Reading a nanobody interface on a bacterial DUF433 protein

The surface to be covered lies on a bacterial DUF433 domain-containing protein. It spans helices and loops, mixing aromatic and aliphatic side chains with charged and polar ones.

Target sequence: MINLSTVAHRDPEILSGAVVFIGTRVPVNSLFDYLEAGESLEEFLRQFPSVQRQQVIEVLEAARESVTTDALAA

Starting nanobody: EVQLVESGGGVVQPGGSLRLSCAASGFDLRYAYMAWYRQAAGIERELIASIDLVSNIKYVDSVKGRFTISRDNSENTMYLQMNSLRAEDTGLYYCARLNPDPDEADYWGQGTLVTVSS

In silico complex, binder last:
């Protein structure tokens, strides 16, 4: 199980408390917006250089675990 | 290639209205941190309206209630509706894409001129 508190957090002073990648002002939702619009992960990282690839990978792994483990285990 | 092209400027009387457009290419402005700036002669550009990465909209006090920022996803275009225009609104209006880290504009349009005169 991936601990998201090491890669993302909320801060009331940042974007009204949106979930952002730690060390950045970039919402985690922006990653999903890009991917859902057909943009590559590489394009996302290029447009938001403060976000590290490993942070993105960990968020994606947490989502994969949530969908594939929780949906089937239920 | 990122490009921003403003249009819709012109001459208008005090109390009048204009709608500015900012056509974006090279990225999806729907999910971008965007702003309008204006520049009066001899003065630095000032940010007047913005849409952040979570779609929160902010205005400077001098335009609040008179200007409305919006966007059209199907045309990848941002708008600035300017109502109740005053002489002090005269200037060159720019759209910009901002980077949150650091919090500053990284792309600019060429600007569109708005003149408010009687």
């Amino acid at each position: 199980m991936i601990n998201l508190s090491t890669v993302a957090h909320r801060d009331p002073e940042i974007l009204s408390g949106a979930v952002v990648f730690i060390g950045t002002r970039v919402p985690v939702n922006s990653l999903f917006d890009y991917l859902e619009a057909g943009e590559s992960l590489e394009e996302f990282l290029r447009q938001f250089p403060s976000v590290q690839r490993q942070q993105v990978i960990e968020v994606l792994e947490a989502a994969r675990e949530s969908v594939t483990t929780d949906a089937l285990a239920a | 290639e990122v490009q921003l092209v403003e249009s819709g400027g012109g001459v208008v009387q005090p109390g009048g209205s204009l709608r500015l457009s900012c056509a974006a290419s090279g990225f999806d402005l729907r999910y971008a941190y965007m702003a309008w700036y204006r520049q009066a002669a001899g003065i630095e550009r000032e940010l007047i309206a913005s849409i952040d990465l979570v779609s929160n909209i902010k205005y400077v006090d001098s335009v609040k209630g008179r200007f409305t920022i919006s966007r059209d996803n199907s045309e990848n275009t941002m708008y600035l509706q300017m109502n109740s225009l005053r002489a002090e609104d005269t200037g060159l209006y720019y759209c910009a894409r901002l980077n949150p880290d650091p919090d500053e504009a990284d792309y600019w349009g060429q600007g569109t001129l708005v003149t408010v005169s009687s």

Every structure and binding effect here comes from prediction, not from measurement. Numbering runs sequentially along each chain, not by an antibody scheme. Each candidate is made from the parent sequence, meaning the best design so far, and is compared with it.

Q: In the binder's CDR3, P100 rests against target R25 and F48. Its neighbour D101 touches target T24, R25 and S50, hydrogen bonding to S50 and the R25 backbone. Does P100N with D101K weaken or strengthen the association?

A: It is predicted to weaken it greatly, and no reliable bound arrangement emerges. Losing proline's rigidity or reversing aspartate's charge could each be responsible.

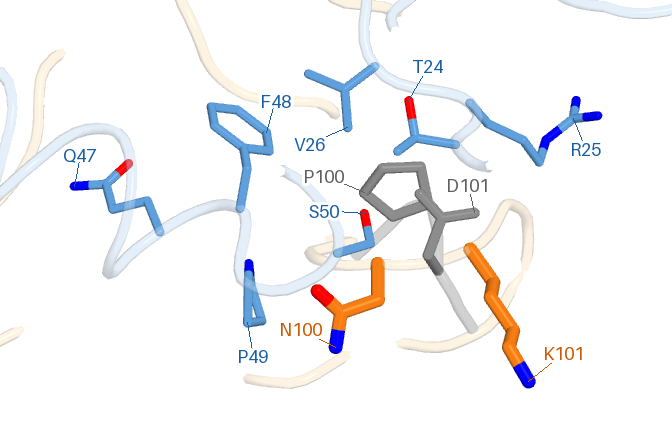
P100N and D101K overlaid on the parent's pose near target R25, F48 and S50, with old side chains gray, new ones orange and target residues blue. Dashes in these pictures mark polar contacts in a single prediction; the description keeps to bonds found in a majority of the models.

Q: Binder D28 in CDR1 has no steady target contact, while D52 in CDR2 lies against target L15. How would you summarise the consequence of D28L with D52P?

A: Sharply reduced predicted binding, with the nanobody's placement uncertain. Proline may distort CDR2, but neither change is tested alone.

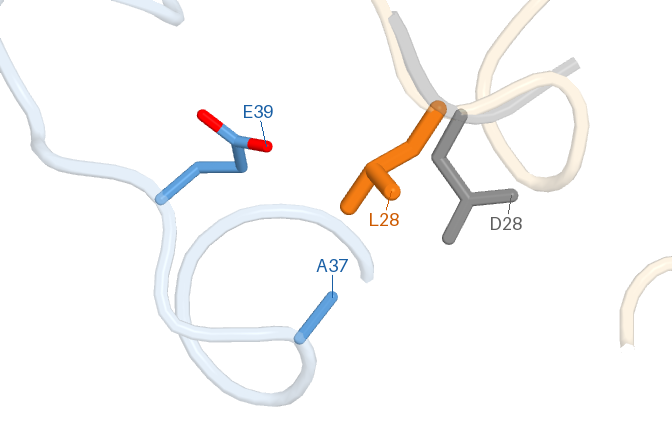
D28L overlaid on the parent's pose, near target A37 and E39.

Q: Y31R replaces a CDR1 tyrosine lying against target D33, and D101S replaces the aspartate bonded to target R25 and S50. Is binding stronger or weaker?

A: Much weaker, the prediction says, and it offers no dependable complex. Arginine might seem a natural partner for D33, but its own effect cannot be read from this pair.

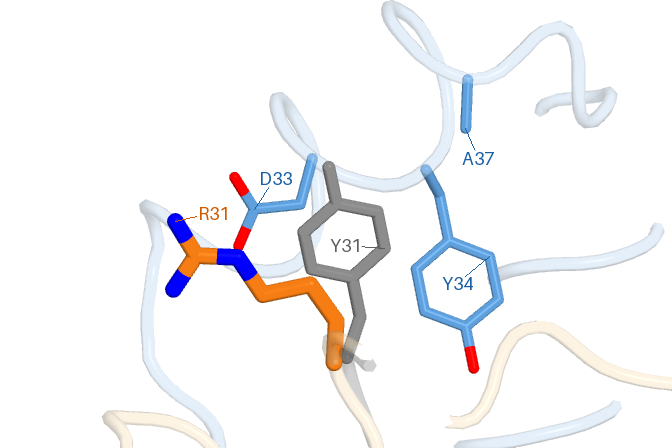
Y31R superimposed on the parent's pose, beside target D33, Y34 and A37.

Q: Binder V54 in CDR2 nestles against target L15 and P27. Does V54F loosen or tighten the association?

A: It is expected to loosen it severely, leaving no clear docking position. Both side chains are hydrophobic, so size is the likely problem: the ring may not fit where valine does.

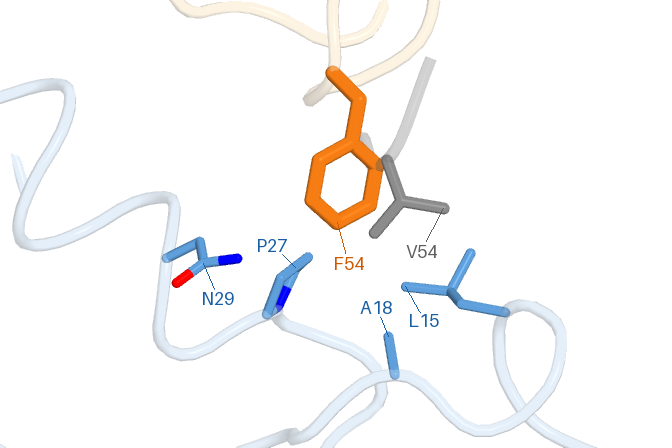
V54F among target L15, A18, P27 and N29.

Q: Now pair V54F, at that same L15 and P27 patch, with Y31F, which removes the hydroxyl from the tyrosine touching target D33. What is the consequence?

A: Computed binding is again greatly reduced, and the geometry is unresolved. V54F does that much by itself, so we learn little about Y31F.

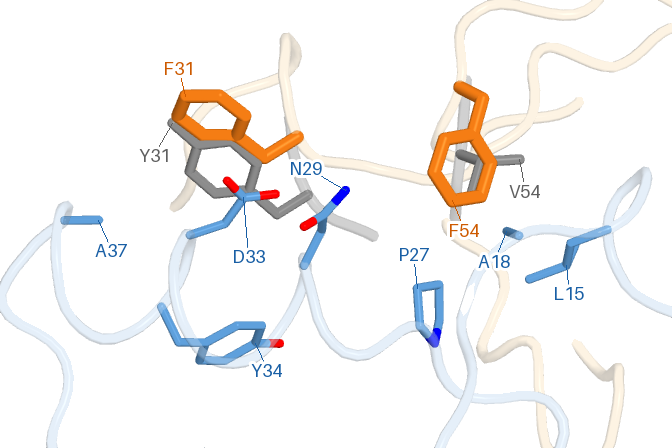
Y31F and V54F with target L15, P27, D33, Y34 and A37.

Q: Take D101S alone, changing the CDR3 residue that meets target T24, R25 and S50. Which word fits, stronger or weaker?

A: Weaker, by a wide predicted margin, with no trustworthy placement. Serine is polar but probably too short to reproduce aspartate's hydrogen bonds, and it lacks the charge that reinforces them. This change could also account for the result with Y31R.

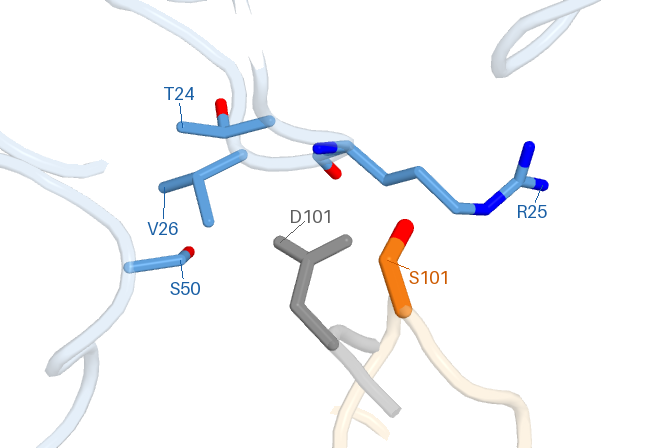
D101S laid over the parent's pose, near target T24, R25, V26 and S50.

Q: Binder R97 in CDR3 only grazes target Q47. Does R97L weaken or strengthen the association?

A: It does neither, as predicted binding is about the same. Leucine also just brushes Q47, which suggests the position contributes little in this setting. The starting design remains the parent sequence.

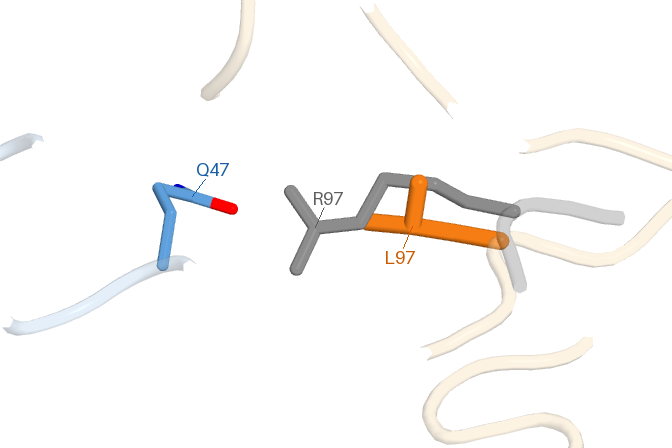
R97L beside target Q47.

Q: Binder Y31 leans on target D33, and P102 in CDR3 has no lasting target contact. How would you sum up Y31L with P102T?

A: Enhanced predicted binding, and both changes enter the parent sequence. L31 touches target Y34 as well as D33, while T102 finds no steady partner. Elsewhere, binder R97 gains a hydrogen bond to target Q47, and binder D101 loses its packing against R25 and S50 but keeps its hydrogen bonds. Leucine may sit better on the helix, or threonine may let CDR3 adjust; the credit cannot be divided.

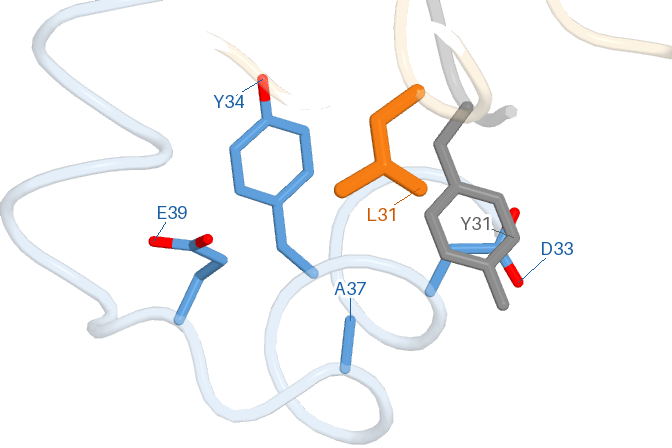
Y31L facing target D33, Y34, A37 and E39.

Q: Binder A32 in CDR1 makes no consistent contact with the target. With A32H, is binding stronger or weaker?

A: Stronger in the prediction, so H32 is carried forward. It hydrogen bonds to target Y34 and lies against Y34 and F48, although binder V54 loses touch with target P27. A ring with polar nitrogens seems to suit this aromatic patch, reaching where alanine cannot.

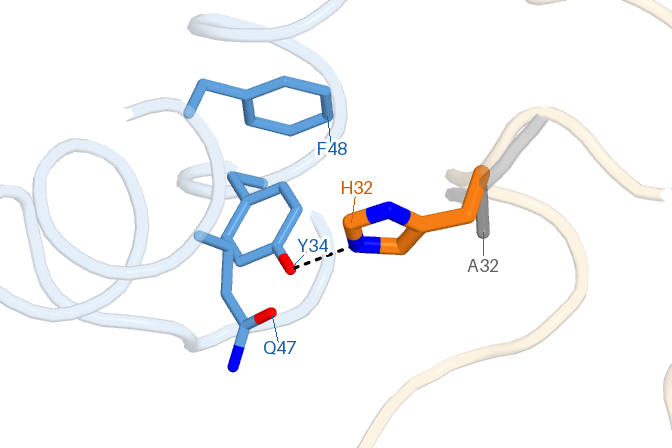
A32H with target Y34, Q47 and F48.

Q: Binder P100 now sits against target F48, and its backbone hydrogen bonds to target R25. Does P100W weaken or strengthen the association?

A: It weakens the modelled association greatly. Tryptophan spreads over target L15, R25, V26 and F48 and adds a hydrogen bond to the R25 backbone. Binder D103 gains a salt bridge to R25, and binder V54 regains P27. Yet binder H32 loses its hold on Y34 and F48. The bulky ring probably displaces the histidine, which compact proline accommodates. New contacts can cost better ones.

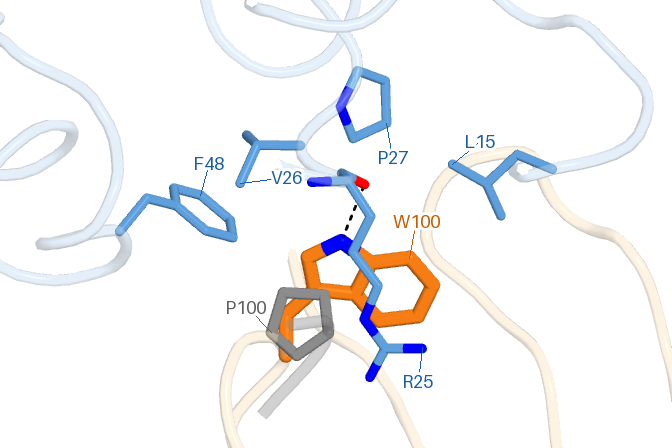
P100W among target L15, R25, V26, P27 and F48.

Q: Binder R97 hydrogen bonds to target Q47, while binder D101 touches target T24 and bonds to R25 and S50. What follows from R97T with D101G?

A: Heavily reduced predicted binding, without a credible complex. Both changes remove hydrogen-bonding groups, though D101S suggests that losing the aspartate could be enough.

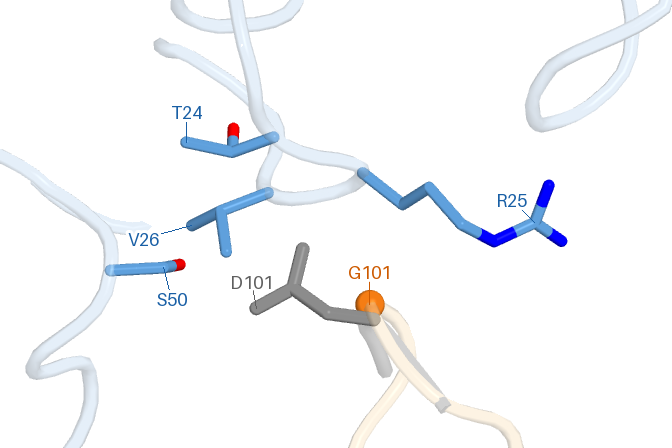
D101G overlaid on the parent's pose, near target T24, R25, V26 and S50.

Q: Combine D101G, at that same target loop, with D103L, where the binder's aspartate only skims target R25. Stronger or weaker?

A: Far weaker, as computed, and the binding position is again uncertain. Glycine has no side chain to replace the bonds of D101, a likely cause, while leucine's share remains unknown.

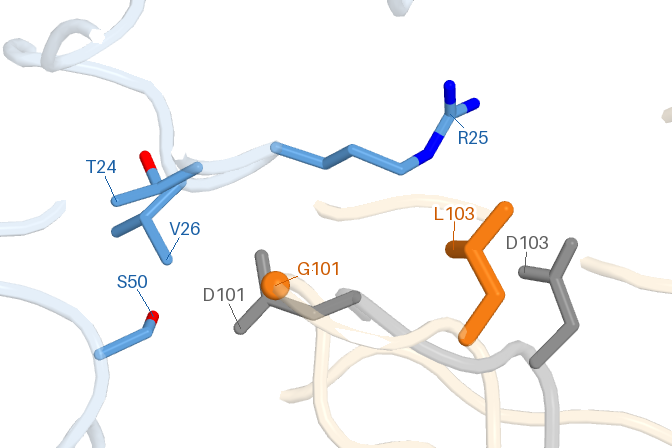
D101G and D103L with target T24, R25, V26 and S50.

Q: Consider binder D103 alone, with its glancing contact on target R25. Does D103W loosen or tighten the association?

A: It is predicted to loosen it greatly. Tryptophan settles against R25 and binder V54 recovers target P27, so the contacts do not explain the loss. Perhaps a negative charge near the arginine helps even without close contact.

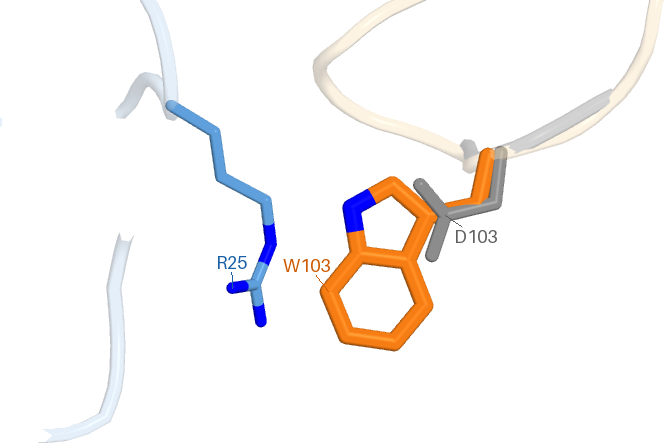
D103W beside target R25.

Q: Binder H32 bonds to target Y34 and rests against Y34 and F48, while N56 in CDR2 hydrogen bonds to target S16. How would you summarise H32L with N56S?

A: Much reduced predicted binding. L32 scarcely reaches Y34 and S56 has no stable partner, although binder F27 and V54 pick up target E39 and P27, respectively. The lost hydrogen bonds and ring packing probably outweigh those gains, but we cannot apportion the blame.

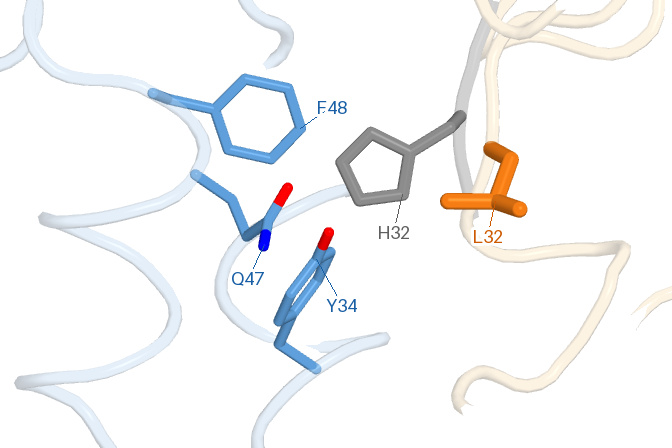
H32L with target Y34, Q47 and F48.

Q: Binder L31 covers target D33 and Y34, and binder P100 engages target R25 and F48. Pick the word for L31K with P100E: stronger or weaker?

A: Weaker, with a large computed loss and no settled arrangement. Each new charge could have an opposite charge nearby, but that may not repay the loss of nonpolar packing or loop rigidity.

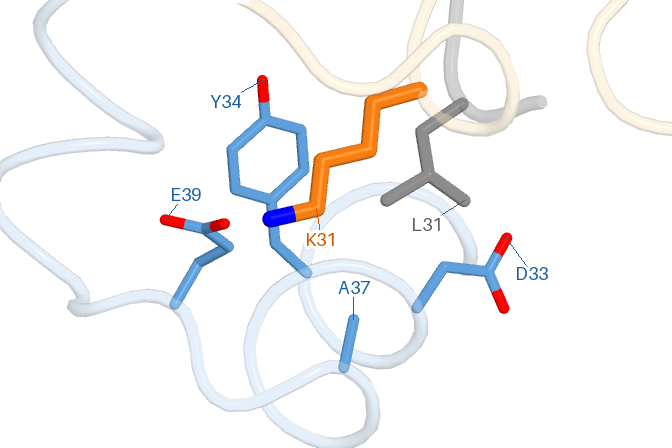
L31K superimposed on the parent's pose, near target D33, Y34, A37 and E39.

Q: Binder D28 still lacks a steady partner, and L31 lies on target D33 and Y34. Does D28S with L31F weaken or strengthen the association?

A: It strengthens the predicted association, and both changes are kept. F31 extends across target D33, Y34 and A37, and S28 lightly touches target E39. Binder H32 stops packing against Y34 but retains the hydrogen bond. The ring may cover the helix more fully, and serine may ease repulsion from E39; neither effect is isolated.

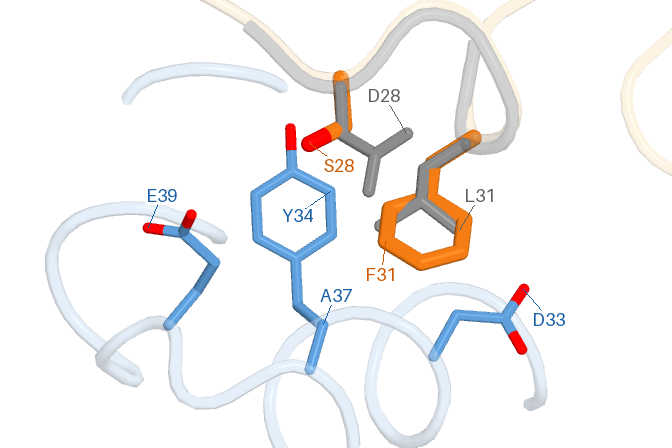
L31F and D28S with target D33, Y34, A37 and E39.

That candidate is the best overall, predicted to bind far better than the start and modelled with a confident interface. It differs from the starting nanobody by D28S, Y31F, A32H and P102T.

Final sequence: EVQLVESGGGVVQPGGSLRLSCAASGFSLRFHYMAWYRQAAGIERELIASIDLVSNIKYVDSVKGRFTISRDNSENTMYLQMNSLRAEDTGLYYCARLNPDTDEADYWGQGTLVTVSS

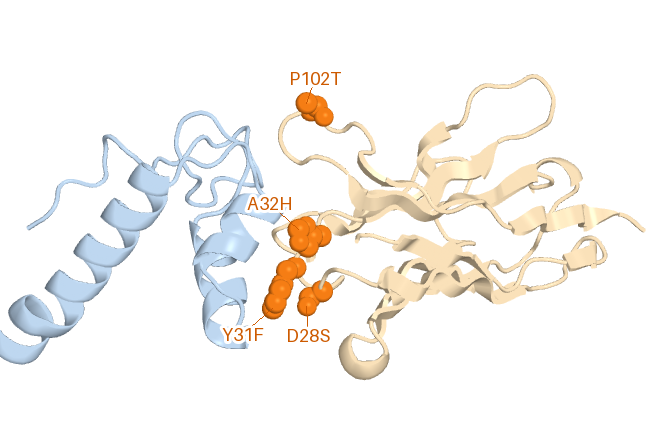
The whole final complex, with the target pale blue, the binder pale orange and side chains that differ from the start as orange spheres.

So what does this target want? In CDR1, the predictions favor a hydrophobic side chain at 31, with phenylalanine in the best design covering target D33, Y34 and A37, and histidine at 32 to meet target Y34 and F48. In CDR2, they favor compact valine at 54 against target L15. Around it, the best design retains D52 against L15, L53 against target P27 and F48, and N56 bonded to target S16, though none is tested alone.

In CDR3, they favor proline at 100 against target R25 and F48, aspartate at 101 to hydrogen bond with S50 and the R25 backbone, and aspartate over tryptophan at 103. Binder R97 adds a hydrogen bond to target Q47. The predictions argue against replacing D101 and against large aromatic residues at 54, 100 or 103, even where these add contacts.